# A nanobody against the trigger factor PPIase domain

Our target is the FKBP-type PPIase domain of trigger factor from Streptococcus equi subsp. zooepidemicus.

Target sequence: GDTVVIDFVGSVDGVEFDGGKGDNFSLELGSGQFIPGFEEQLVGAKAGDTVEVNVTFPENYQAEDLAGKAAKFVTTVHEVKAKEVP

Starting nanobody, numbered sequentially along the chain: QVQLVESGGGSVQAGGSLRLSCAASGRTESLAYMAWFRQAPGKERENVAVIDIPFGHTYYAESVKGRFTISRDNAKNTVYLQMNSLKPEDTAVYYCAAGRRFEGYGRYEKNYDYWGQGTQVTVSS

Every structure and binding effect here is computed rather than measured, and could be mistaken.

## CDR2 and its neighbors

Basically, D52P+P54A+R101S pushes predicted binding far below the template, our best design so far. In that design, D52 hydrogen-bonds to the target's Y61 and Q62, P54 rests against its Q33 and F34, and R101 only grazes the surface. The candidate has no reliable pose, so we cannot tell which mutation does the damage.

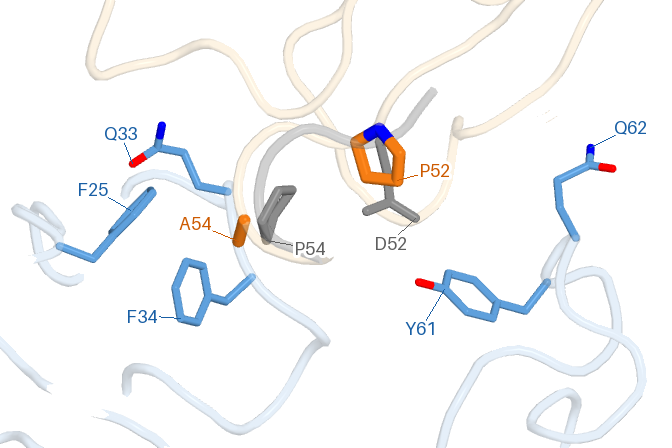
P54A and D52P near the target's Q33, F34, Y61 and Q62, with old side chains gray, new ones orange and target residues blue. Dashes in these pictures mark polar contacts in a single prediction; the description keeps to bonds found in a majority of the models.

Next we evaluate S30N+D52N+P54I, and the result is a tighter predicted binder than the template. N30 gains a hydrogen bond to the target's E28, while N52 gives up those D52 made. I54 keeps the target's Q33 and F34 and also reaches F25, so added hydrophobic contact may outweigh the lost bonds. All three mutations go into the new template.

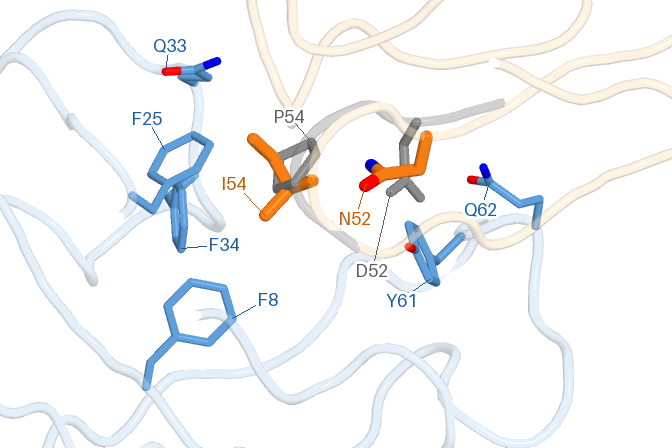
P54I and D52N with the target's F25, Q33, F34, Y61 and Q62.

The V50Q+I54S variant is predicted to bind more weakly than the template. Position 50 skims the target's Q62 either way, but S54 keeps only F34, losing F25 and Q33. A small polar serine probably covers this aromatic patch poorly, and we keep the template.

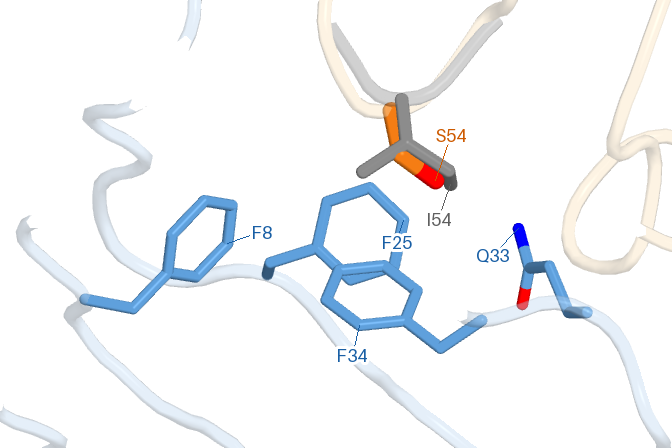
I54S with the target's F8, F25, Q33 and F34.

Basically, L31F+G104Y pushes predicted binding upward. F31 makes the same backbone hydrogen bond to the target's Q33 as leucine, and position 104 has no lasting contact before or after. The binder's N52 now settles against the target's Y61, but the contacts leave the gain largely unexplained. Both mutations join the template.

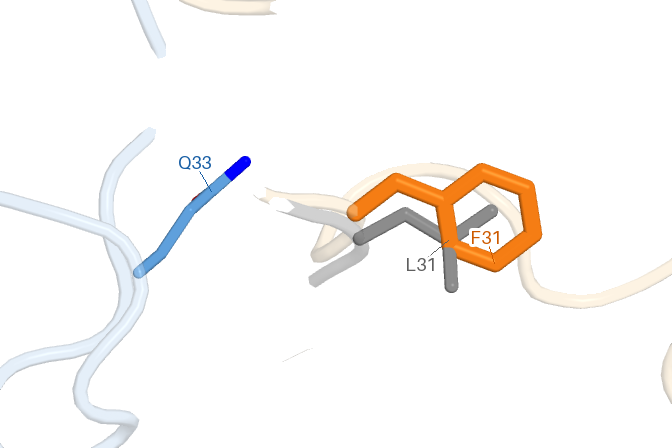
L31F beside the target's Q33.

With I54L+F55W under evaluation, we get a far looser predicted binder, and no dependable pose. The template's F55 sits in a pocket formed by the target's F8, G19, F34, I35, F57 and F73. Tryptophan may be too bulky for it, though leucine also alters the shape next door.

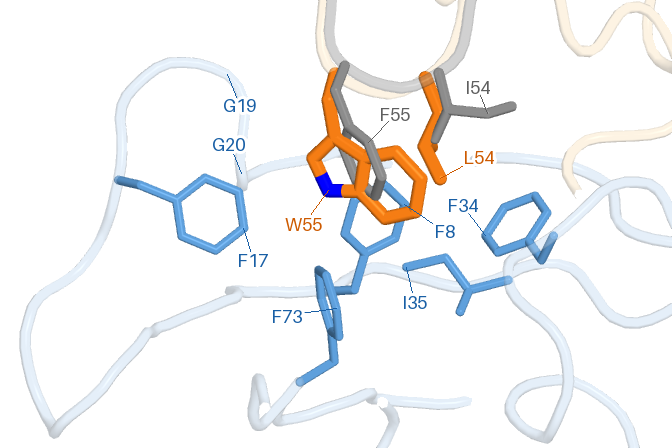
F55W and I54L with the target's F8, F17, F34, I35 and F73.

We expect weaker binding from I54T+Y59W than from the template. T54 still meets the target's F25 and F34 but loses Q33, and W59 only brushes the target's Q62, where tyrosine lay against it. New contacts elsewhere apparently fail to compensate. As with serine, a smaller, more polar residue at 54 accompanies a loss.

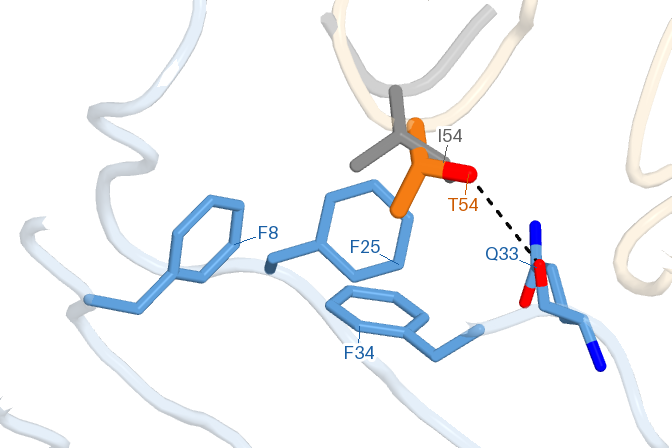
I54T with the target's F8, F25, Q33 and F34.

Basically, F31H+F55Y sends predicted binding sharply downward. H31 preserves the backbone bond to the target's Q33. Y55 keeps the target's F8, G19 and F73 but loses F34, I35 and F57. Burying a hydroxyl without a partner is costly, which may be why the ring fits less well.

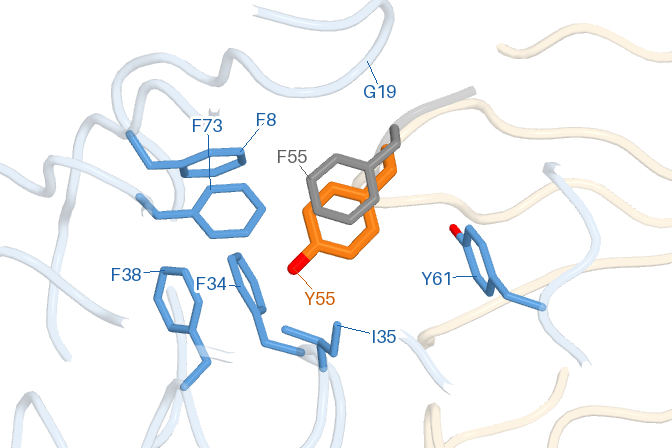
F55Y among the target's F8, G19, F34, I35 and F73.

Now it is N52T+F55Y that we evaluate, and it is predicted to bind far more loosely than the template. T52 adds a hydrogen bond to the target's Y61, yet Y55 retains only I35 and F73 of the pocket. Two large losses share F55Y, suggesting that this pocket prefers an unsubstituted ring.

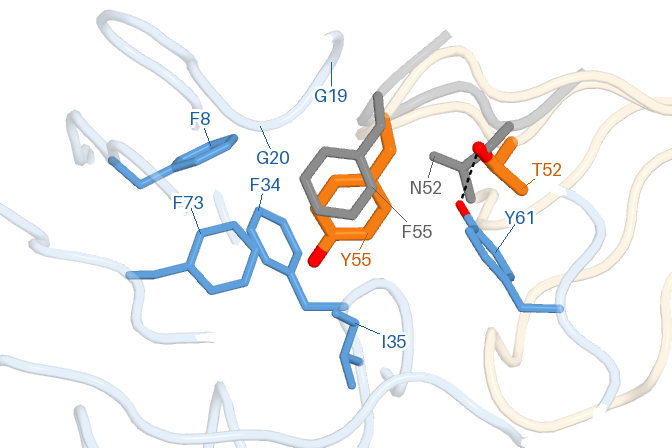
F55Y and N52T with the target's F8, F34, I35, Y61 and F73.

## The contacts at target Q33 and Q62

The E29N+A32S variant is expected to bind on par with the template. Position 29 bonds to the target's Q33 through its own backbone, which either residue can supply. S32 lies against that glutamine as alanine does and adds a hydrogen bond to its backbone. With no clear benefit, neither mutation is kept.

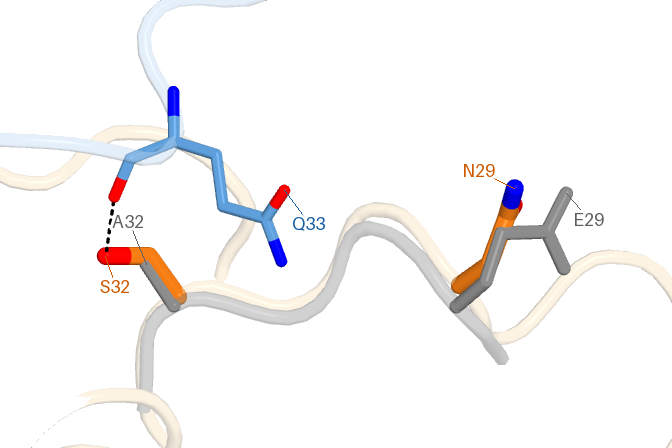
A32S and E29N around the target's Q33.

Basically, T58V+Y59V lifts predicted binding. Position 58 still grazes the target's Q62, and V59 leans on it as tyrosine did. Elsewhere, the binder's F55 gains the target's F17, while the binder's H57 loses the target's A63. Valines favor an extended backbone and may help seat the loop, although that is an inference. This becomes our template.

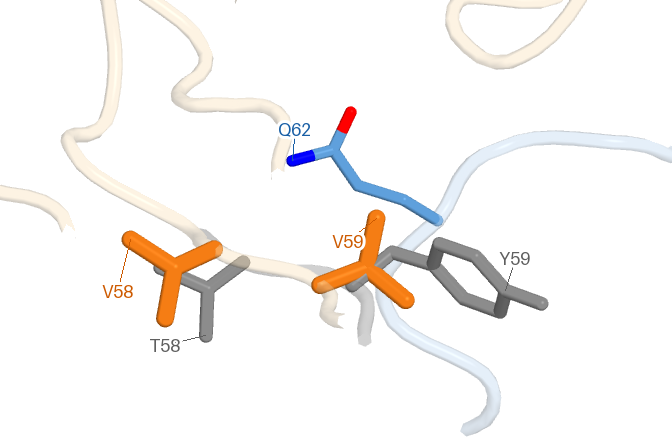
Y59V and T58V beside the target's Q62.

Evaluating F31L+H57N+V58T gives a much looser predicted binder, with no trustworthy pose. The template's H57 contacts the target's F17, Y61 and Q62, and hydrogen-bonds to Y61 and the backbone of D18; its own backbone bonds to Q62. The other two mutations restore residues from designs that did have a pose. Suspicion therefore falls on H57N, since asparagine lacks a ring to combine packing with hydrogen bonding.

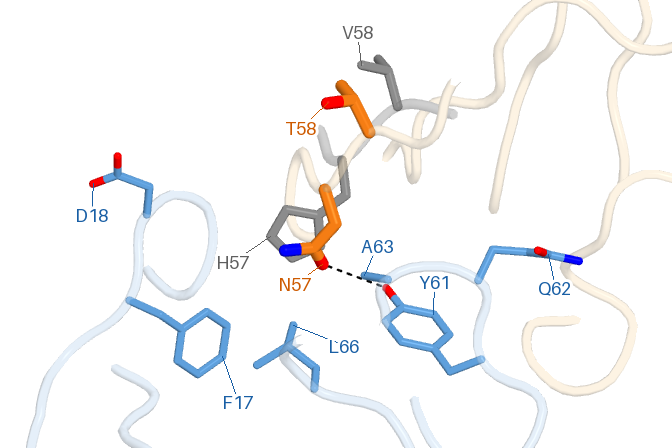
H57N and V58T with the target's F17, D18, Y61 and Q62.

R27Y+V58L+Y105R is predicted to show weaker binding than the template. Y27 makes a new hydrogen bond to the target's E28, and position 58 stays marginal. R105 only skims the target's N60, where tyrosine rested against it, so losing that flat ring may be part of the cost.

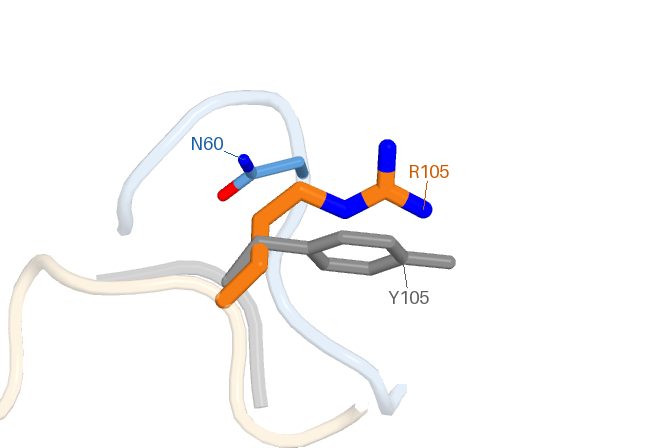
Y105R beside the target's N60.

Basically, A32Y+V50S+I51Y drives predicted binding far down. No credible pose emerges. In the template, A32 sits against the target's Q33, while V50 and I51 hardly reach Q62. Tyrosine may crowd position 32, or the other mutations may disturb the nanobody's fold.

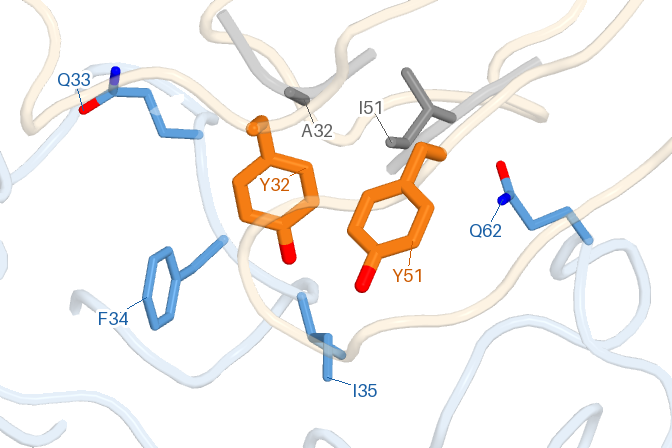
A32Y and I51Y with the target's Q33, F34, I35 and Q62.

When we evaluate A32R+F55M, the prediction is a far looser binder, again without a convincing pose. Arginine puts a long, charged chain where alanine fits against the target's Q33. Methionine replaces the rigid ring in the target's aromatic pocket with a flexible chain. Either could account for the loss.

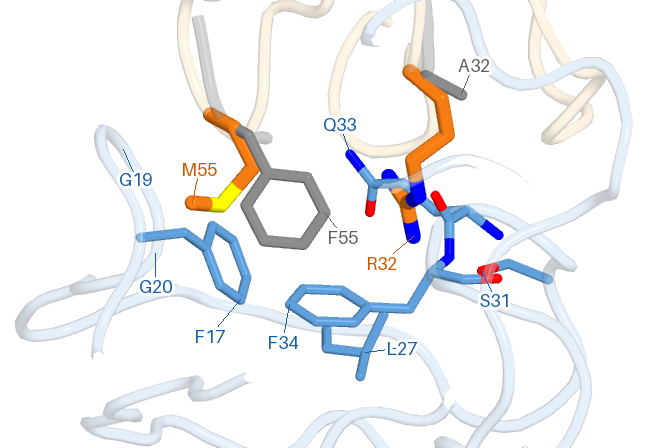
F55M and A32R, laid onto the earlier design's pose, near the target's F17, G19, Q33 and F34.

The I51V+V58F variant is expected to bind more weakly than the template. V51 grazes the target's Q62 as isoleucine does, and F58 loses even that light touch. Such marginal contacts do little to explain the decline.

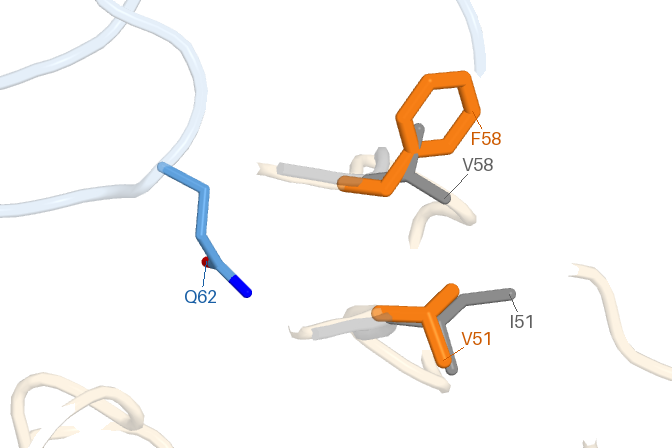
I51V and V58F near the target's Q62.

## CDR1 and CDR3

Basically, N30S+E103Y pushes predicted binding steeply downward. Position 30 only brushes the target's Q33, before and after. Y103 loses the contact E103 made with the target's P36, and the binder's F55 loses the target's F17, G20 and F34. A change at the edge may thus unsettle the central pocket.

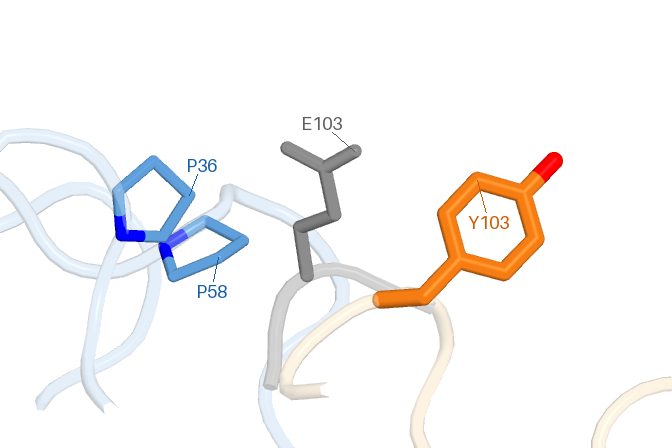
E103Y near the target's P36 and P58.

It is N30S+V59Y that we evaluate next, and we get a looser predicted binder than the template. Both mutations restore starting residues. S30 stays marginal at the target's Q33, and Y59 touches the target's Q62 more lightly than valine. This fits a preference for V59, though N30S may contribute.

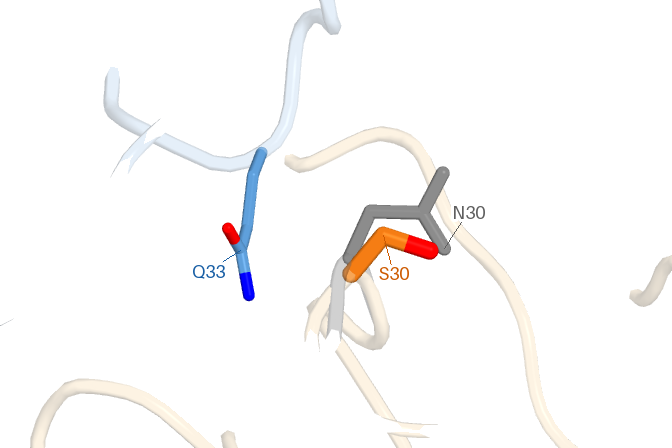
N30S beside the target's Q33.

The N30S+F102Y variant is predicted to bind far more weakly than the template. S30 again just grazes the target's Q33. Y102 keeps the backbone bond to the target's G32 and most of phenylalanine's contacts, but trades F57 for P36. The binder's F55 also loses the target's F17 and G20. The loss exceeds that of N30S+V59Y, which suggests the added hydroxyl fits poorly in this hydrophobic site.

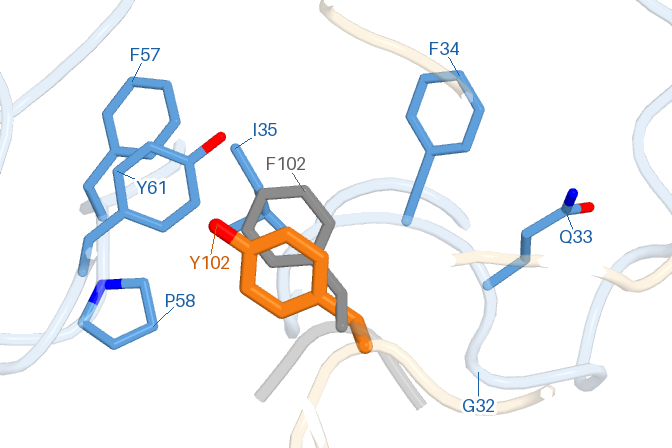
F102Y with the target's G32, F34, I35, F57, P58 and Y61.

## The whole interface

Our best design carries S30N+L31F+D52N+P54I+T58V+Y59V+G104Y. It has a confidently modelled interface and is predicted to bind far better than the starting nanobody.

Its sequence: QVQLVESGGGSVQAGGSLRLSCAASGRTENFAYMAWFRQAPGKERENVAVINIIFGHVVYAESVKGRFTISRDNAKNTVYLQMNSLKPEDTAVYYCAAGRRFEYYGRYEKNYDYWGQGTQVTVSS

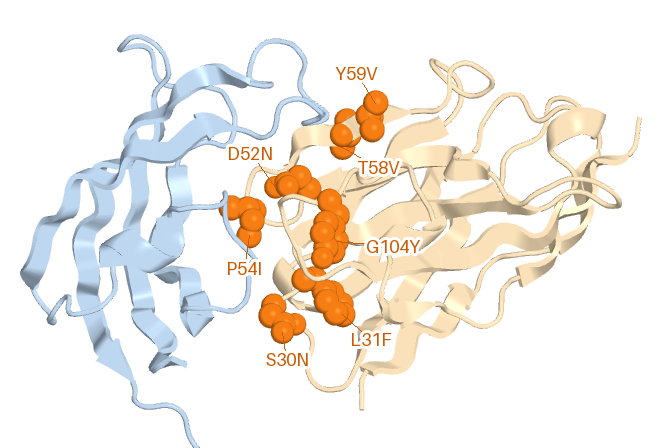
The final complex, with the target pale blue, the binder pale orange and side chains that differ from the start shown as orange spheres.

So what does this target want? The predictions favor two phenylalanines at the center. The binder's F55 fills the pocket lined by the target's F8, F17, F34, I35, F57 and F73, and the binder's F102 covers the neighboring surface, including P58 and Y61. Beside them, they favor hydrophobic isoleucine at 54, reaching the target's F25, and histidine at 57, linking the target's D18 and Y61.

Around that core, they favor a small residue at binder position 32, alanine or serine, and valines at 58 and 59. E103 and Y105 are best kept against the target's P36 and N60. N30, F31, N52 and Y104 come with predicted gains, though their roles are less clear.

The predictions argue against a hydroxyl on either central ring, tryptophan or methionine at 55, small polar residues at 54 and bulk at 32. Because mutations were always combined, each preference is an inference. Across the candidates, predicted binding appears to depend more on well-seated hydrophobic side chains than on extra hydrogen bonds.